The target is the SecDF P1 head subdomain domain-containing protein from the Rhizobium/Agrobacterium group, and the binder is a 63-residue miniprotein. Every structure and every effect on binding here is computed, and none is measured.

Target sequence: MFGETSQQGSVLVRLDRERAQAFAKFTRDHLQKPINILIDGEVSATRVIRDPVVSGSFPISGLASAKAADALSARLASGRSVLTVAPAD

Starting design: SILTLRVVGVLSYKKYEYEDDEYRYYKFLFKDVKGNEYVGYAILRKTDTNLEDFYKKVFELIQ

Here is the predicted structure of the unmutated complex.
């Protein structure tokens, strides 16, 4: 009952430079607005943009467990999954 | 307005390993797309509830 549900996991992604610049503009254009984070076309998380993301890195939070975070990180690091973002409104 | 992102590295972590009266102790695992793995550690005050600045610092360290 208590195993991995007591430790919530997160995944922090680093983007390449060109996509990081595009994401910085995207986040500026959607300040205070929700965005969907999609993996292979399925919404994985919805986040409200509070600050522009100019560093080229951002978190995917709210995952059910550390195991879920590790599985997602392996998928993204493999290059086999498509990561997209879109306005949620 | 759909934007495709290209990942070059991914970091995963547990919320924290343990805590004392004042601090929480974190262990991080980073994987890049080249297959390298790195372990990192951080100590944050329990009153620090915003981890976004910390996330940015972690990626600065592994660049």
């Amino acid at each position: 009952m208590f195993g991995e549900t007591s430790q919530q996991g997160s995944v922090l992604v680093r983007l390449d430079r060109e996509r990081a610049q595009a994401f910085a503009k995207f986040t500026r254009d959607h300040l205070q607005k929700p965005i969907n984070i999609l993996i292979d076309g399925e919404v994985s998380a919805t986040r409200v943009i509070r600050d522009p993301v100019v560093s080229g890195s951002f978190p995917i939070s709210g995952l059910a467990s550390a195991k879920a975070a590790d599985a997602l990180s392996a998928r993204l690091a493999s290059g086999r999954s498509v990561l997209t973002v879109a306005p949620a409104d | 307005s759909i934007l495709t992102l290209r990942v070059v590295g991914v970091l995963s972590y547990k919320k924290y390993e343990y805590e004392d009266d004042e601090y929480r102790y974190y262990k991080f695992l980073f994987k890049d797309v080249k297959g390298n793995e790195y372990v990192g550690y951080a100590i944050l005050r329990k009153t620090d509830t915003n981890l976004e600045d910390f996330y940015k610092k972690v990626f600065e360290l592994i660049q």

The binder's first strand lies alongside a target strand, making backbone hydrogen bonds to the target's Ser10, Leu12 and Arg14. In the binder's N-terminal loop, Leu3 and Leu5 settle into a hydrophobic patch around the target's Phe23 and Val85, while Arg6 forms a salt bridge with the target's Asp16. The binder's helix covers the target's Leu12 with Tyr55 and Phe59. Each variant makes one change to the best design so far and is compared with it.

Binder Tyr13, in the first strand, rests against the target's Ser10 and hydrogen bonds to it through both backbone and side chain. True or false: Tyr13Arg would cost the binder some predicted binding.

Result: False; predicted binding is retained, and the starting design stays. Arginine keeps only the backbone bond to Ser10, which suggests that the tyrosine's other contacts are dispensable here.

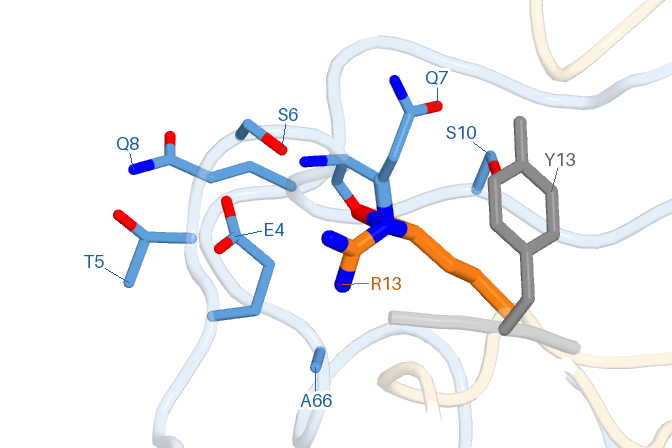
Tyr13Arg near target residues including Gln8, Ser10 and Ala66, with the old side chain gray, the new one orange and the target's residues blue. Only one of the repeated predictions is pictured each time, with dashes for its possible hydrogen bonds; a bond that most other predictions lack is treated as absent in the text.

Glu52, in the binder's helix, has no steady contact with the target. What happens to predicted affinity when Glu52Asn is introduced?

Result: Predicted affinity holds steady, and the change is not kept. Asparagine makes no lasting contact either, so removing the charge probably matters little in this pose.

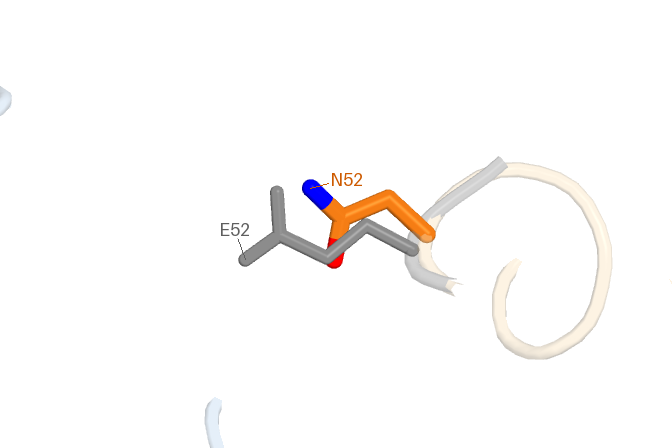
Glu52Asn, with the old binder laid onto the new pose and no target residue close enough to draw.

Tyr55, also in the helix, leans on the target's Leu12. Before I put Tyr55Gln on the order sheet, is it expected to hurt binding?

Result: No, it is predicted to be essentially neutral, and Tyr55 stays. Glutamine only grazes Leu12, while binder Lys31 picks up a contact with the target's Ala77. The tyrosine's packing seems to add little overall.

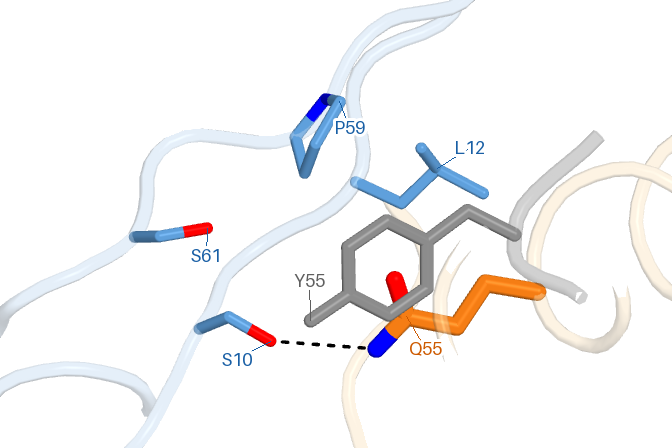
Tyr55Gln with the target's Ser10, Leu12, Pro59 and Ser61.

True or false: Tyr13Asp, replacing the ring that lies against the target's Ser10, would weaken modelled binding.

Result: True, modelled binding is lost, and the change is dropped. The binder cannot be placed reliably, so there are no new contacts to read. Aspartate is short, negatively charged and poorly suited to strands, any of which might explain why it fares worse than arginine.

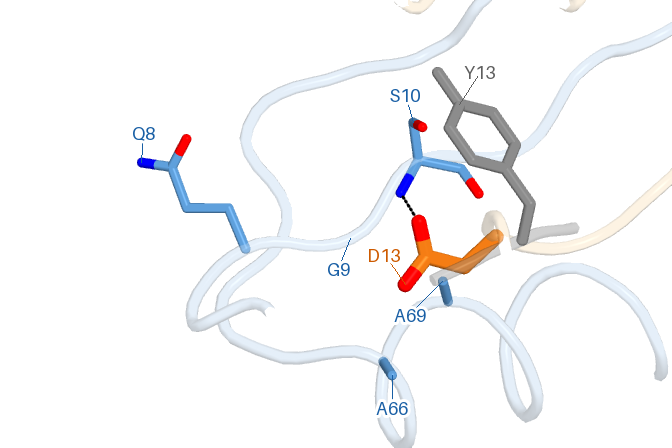
Tyr13Asp with the target's Gln8, Gly9, Ser10, Ala66 and Ala69.

What happens to computed affinity with Tyr13Phe, which removes the hydroxyl from that same ring beside the target's Ser10?

Result: It is about the same, so the starting design remains. Phenylalanine just brushes Ser10, and binder Ser12 loses its hydrogen bond to the target's Asp70. As with arginine, the hydroxyl appears unnecessary.

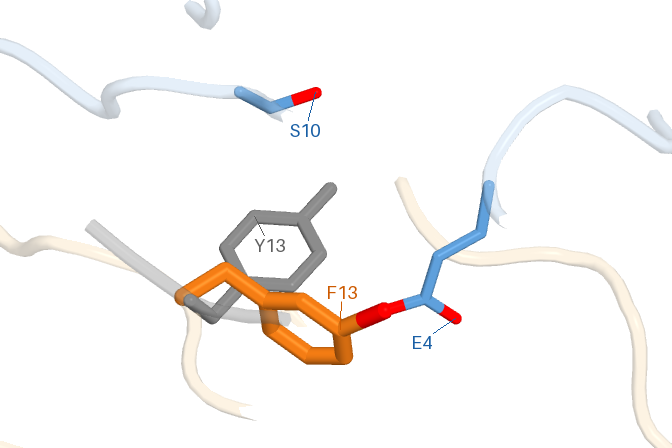
Tyr13Phe with the target's Glu4 and Ser10.

From the helix, Phe59 spans the target's Leu12, Val13, Arg14 and Ser57. If I order Phe59Leu, should I expect binding to suffer?

Result: No, the prediction is essentially neutral, and Phe59 stays. Leucine keeps Leu12 and Ser57 but loses Val13 and Arg14. A smaller hydrophobic side chain apparently covers enough of this surface.

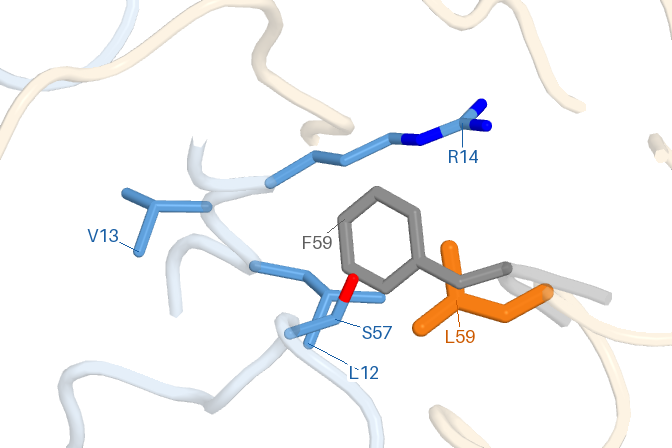
Phe59Leu with the target's Leu12, Val13, Arg14 and Ser57.

Binder Leu11 sits mid-strand, its backbone hydrogen bonded to the target's Leu12. True or false: Leu11Asn would give up some predicted binding.

Result: True, predicted binding weakens, and Leu11 stays. No dependable pose emerges. Asparagine could in principle make the same backbone bond, but it is polar and less at home in strands, so it may unsettle the binder's pairing edge.

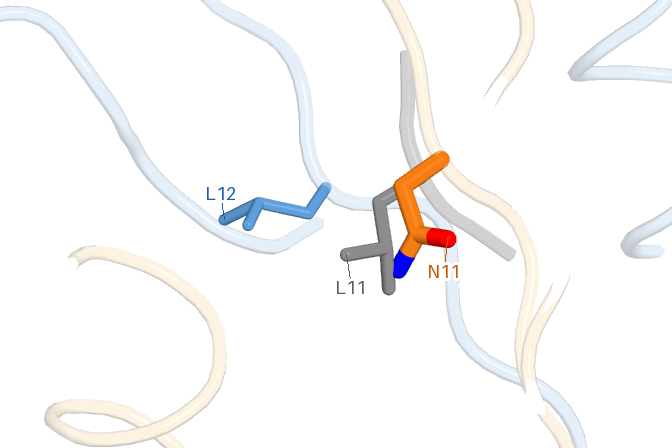
Leu11Asn with the target's Leu12.

What happens to predicted affinity when Tyr55Phe takes the hydroxyl off the helix residue resting on the target's Leu12?

Result: Predicted affinity rises sharply, and this variant becomes the best design so far. Phenylalanine itself touches Leu12 only lightly. Elsewhere, binder Val7, Tyr13 and Lys31 gain contacts with the target's Leu76, Leu12 and Ala77, respectively, while a few others lapse, including binder Ser12's bond to the target's Asp70.

A wholly nonpolar ring may seat the helix better than tyrosine or glutamine does, though the contacts at this position do not explain so large a gain.

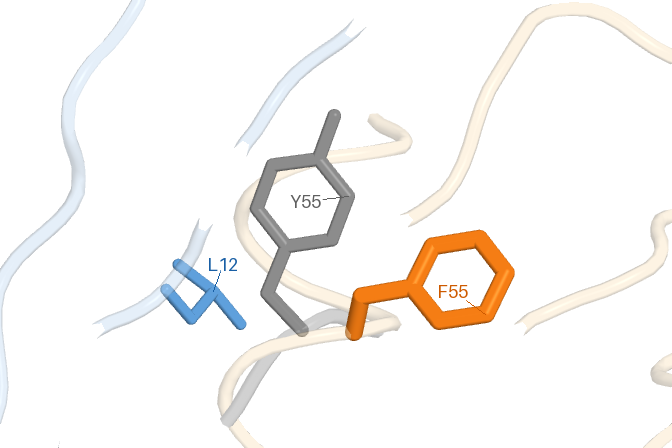
Tyr55Phe with the target's Leu12, the old binder laid onto the new pose.

With Phe55 in place, binder Glu52 forms a salt bridge with the target's Arg47 and lies against its Pro59. Before Glu52Asp goes on the order sheet, does it hurt modelled binding?

Result: Yes, modelled binding suffers, and Glu52 stays. Aspartate keeps Pro59 but trades the salt bridge for a hydrogen bond to the target's Ser10. It is probably too short to reach Arg47. The earlier, neutral asparagine change had no such bridge to lose.

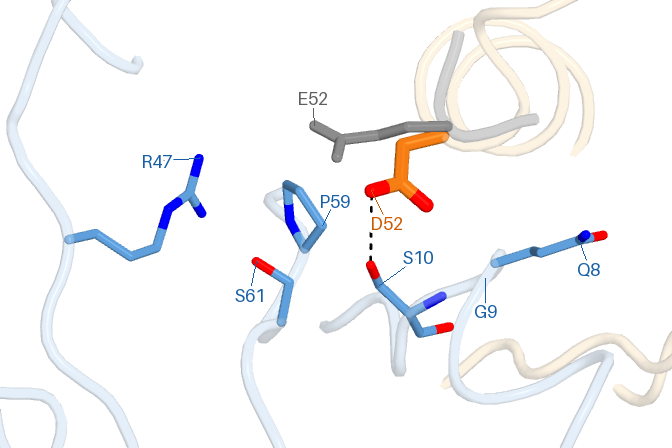
Glu52Asp with target residues including Ser10, Arg47 and Pro59.

Binder Tyr13 now contacts the target's Ser10 and Leu12, and still bonds to Ser10 through its backbone. True or false: Tyr13His would reduce predicted binding.

Result: True, the predicted loss is large, and the change is discarded. Histidine only skims the target's Gln8, Gly9 and Ser10, and the backbone bond is no longer steady. A smaller, polar ring may fit this spot poorly. Phenylalanine also lost that bond without penalty, but before Phe55 was present, so the explanation is uncertain.

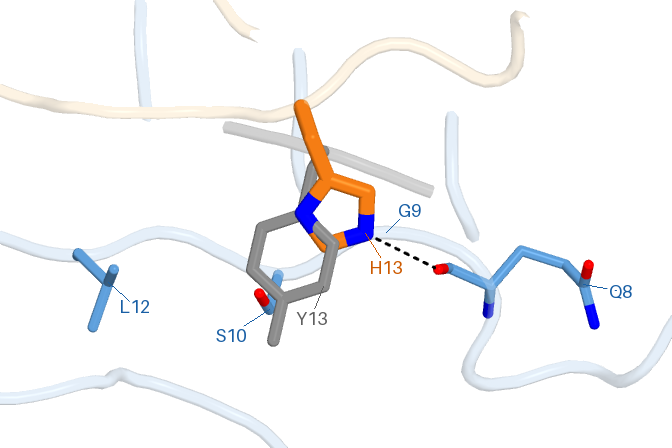
Tyr13His with the target's Gln8, Gly9, Ser10 and Leu12.

Lys56, in the binder's helix, lies against the target's Leu12 and Pro59. What happens to computed affinity when Lys56Glu reverses its charge?

Result: Computed affinity falls steeply, so Lys56 stays. Glutamate makes only glancing contact with the target's Leu12, Ser55 and Ser57, and binder Leu11 loses its packing against Leu12. Lysine's longer hydrocarbon stem probably suits this nonpolar surface better than a carboxylate does.

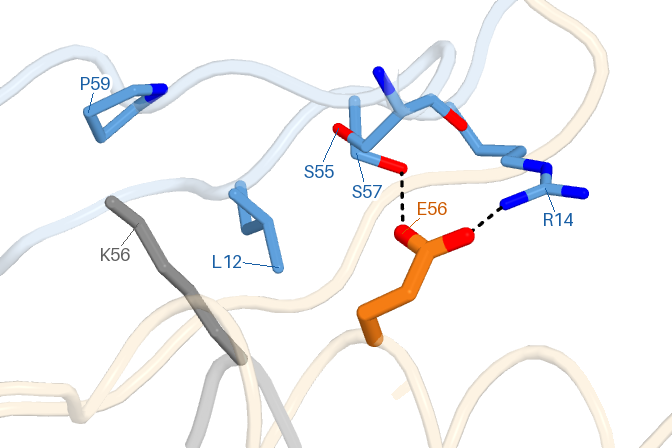
Lys56Glu with the target's Leu12, Arg14, Ser55, Ser57 and Pro59.

Binder Leu3 nestles among the target's Ala22, Phe23, Phe26 and Val85, with a backbone hydrogen bond to Val85. If I order Leu3Pro, is binding expected to suffer?

Result: Yes, predicted binding suffers badly, and the change is rejected. Proline holds on to Ala22 alone. It has no backbone NH to donate and restricts the loop's shape, which likely explains losing both the Val85 bond and most of the packing.

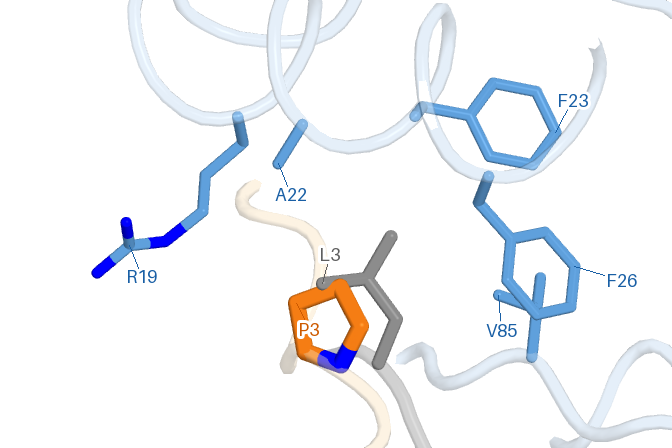
Leu3Pro with the target's Arg19, Ala22, Phe23, Phe26 and Val85.

True or false: Leu3Glu, putting a charge where leucine meets that hydrophobic patch and bonds to the target's Val85, would cost modelled binding.

Result: False; modelled binding is retained, though Leu3 stays. Glutamate loses Ala22 and Phe23 but keeps Phe26, Val85 and the backbone bond. Set beside proline, this suggests that the backbone matters more here than a fully hydrophobic side chain.

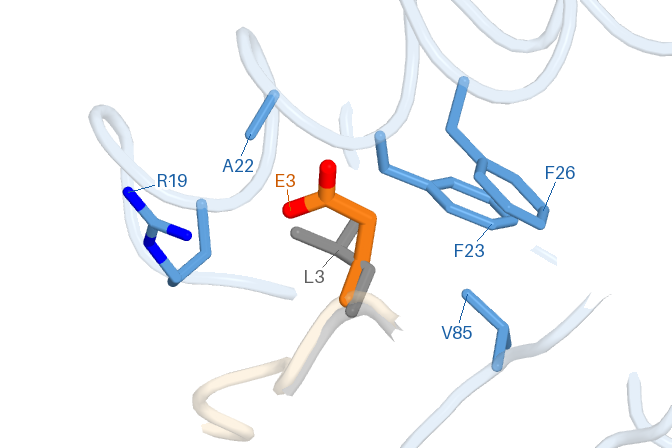
Leu3Glu with the target's Arg19, Ala22, Phe23, Phe26 and Val85.

Binder Leu5 tucks among the target's Leu15, Phe23, Phe58, Leu83 and Val85, and its backbone bonds to Leu83. What happens to predicted affinity with Leu5Lys?

Result: Predicted affinity drops greatly, and Leu5 stays. The binder no longer takes up a trustworthy pose. The likely cause is the cost of burying a charge in a pocket with no polar side chain to pair with it.

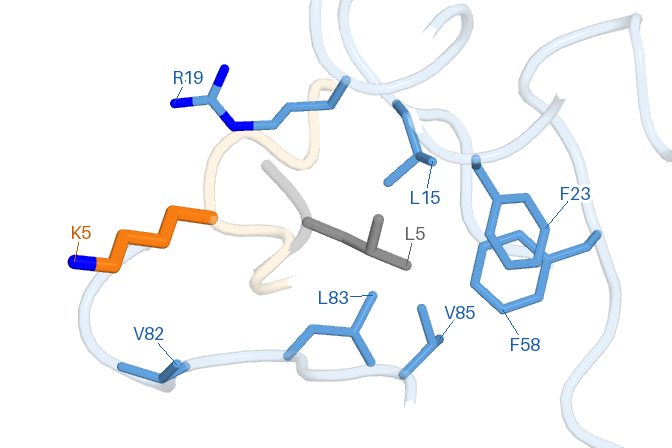
Leu5Lys with target residues including Leu15, Phe23, Phe58, Leu83 and Val85.

Ile62, at the end of the binder's helix, makes a backbone hydrogen bond to the target's Arg14. Before I add Ile62Val to the order, does it hurt computed binding?

Result: Yes, the computed loss is large, and the change is dropped. Valine has no steady target contact, and binder Val7 and Leu11 lose packing against the target's Leu76 and Leu12. The smaller side chain may loosen the helix against the binder's own core, but the contacts alone do not account for such a fall.

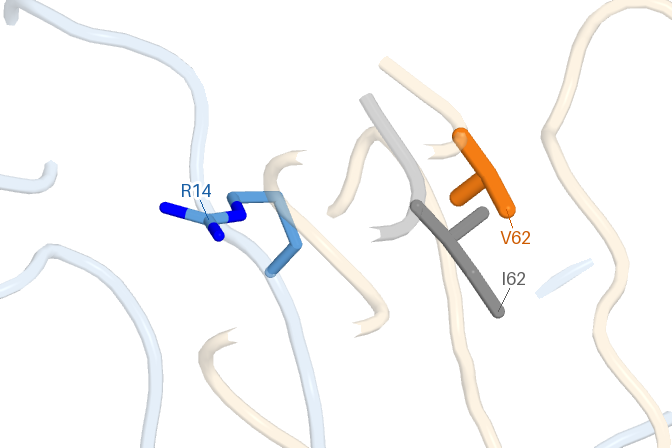
Ile62Val with the target's Arg14.

Tyr18, far along the binder's first strand, has no lasting contact with the target. True or false: Tyr18Glu would lower predicted binding.

Result: False; predicted binding improves, and this variant, carrying Phe55 and Glu18, becomes the best design so far. Glutamate only brushes the target's Gly3. Binder Ser12 gains the target's Ala69, and binder Val10 exchanges the target's Val13 and Leu76 for Ala77. The benefit may come from a shift in seating, since no strong new contact explains it.

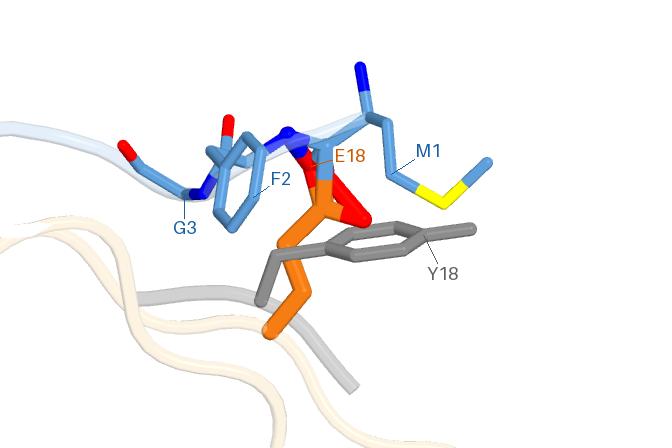
Tyr18Glu with the target's Met1, Phe2 and Gly3, the old binder laid onto the new pose.

Binder Arg6 bonds to the backbone of the target's Asp16 and forms salt bridges with the target's Asp16 and Glu18, but lies close to its like-charged Arg19. What happens to modelled affinity with Arg6His?

Result: Modelled affinity holds steady, and Arg6 stays. Histidine keeps the backbone bond and the packing against Asp16 and Arg19, and makes another hydrogen bond to Asp16. That bond and relief from repulsion may offset the lost salt bridges.

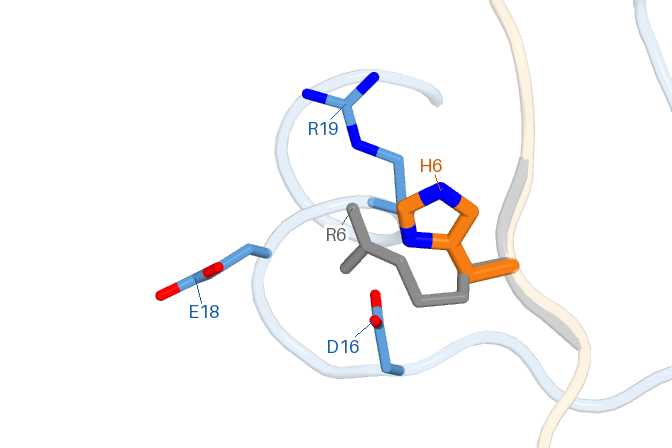
Arg6His with the target's Asp16, Glu18 and Arg19.

Gln63, at the binder's C-terminus, rests on the target's Arg14 and hydrogen bonds to it. Should I expect weaker binding if I order Gln63Phe?

Result: No, it is predicted to be essentially neutral, and Gln63 stays. Phenylalanine hardly reaches Arg14, while binder Tyr16 and Tyr25 gain contacts with the target's Glu4 and Phe2. An exposed bond at a chain end is probably worth little.

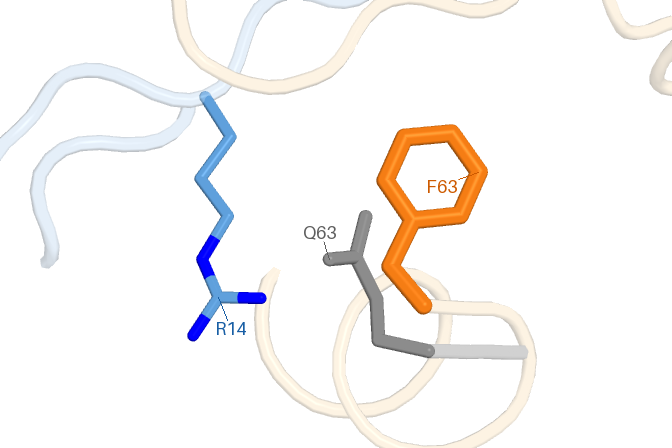
Gln63Phe with the target's Arg14.

The best design overall carries Tyr55Phe and Tyr18Glu. It is predicted to bind far better than the starting design, with a confidently modelled interface.

Final design: SILTLRVVGVLSYKKYEEEDDEYRYYKFLFKDVKGNEYVGYAILRKTDTNLEDFFKKVFELIQ

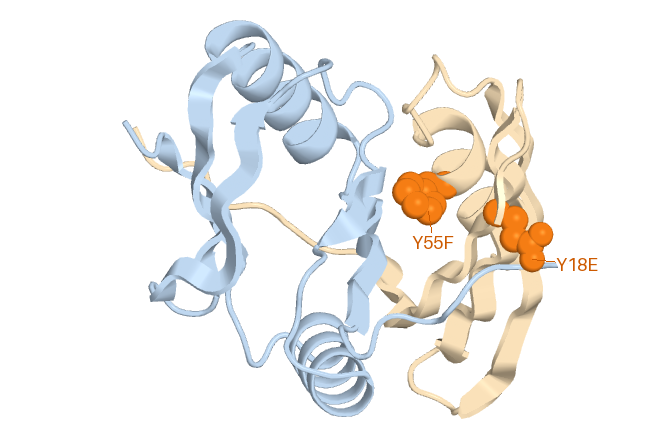
The whole final complex, with the target pale blue, the binder pale orange and the side chains that differ from the start as orange spheres.

What does this target want from a binder? The predictions favor a strand whose backbone pairs with the target's Ser10, Leu12 and Arg14, led by a loop that bonds to its Asp16, Leu83 and Val85. In that loop, binder position 5 favors a hydrophobic side chain such as leucine for the pocket around the target's Phe23 and Phe58, and lysine is one to avoid. Position 3 accepts leucine or glutamate but not proline, and position 6 accepts arginine or histidine.

Along the binder's strand, the predictions favor leucine over asparagine at 11 and glutamate over tyrosine at 18. Position 13 does well with tyrosine and poorly with aspartate or histidine, while arginine and phenylalanine are tolerated in the starting design.

On the helix, they favor nonpolar cover for the target's Leu12: phenylalanine at 55, lysine rather than glutamate at 56, and phenylalanine or, in the starting design, leucine at 59. Even small trims can be costly in the models, so Glu52 and Ile62 are best not shortened to aspartate and valine.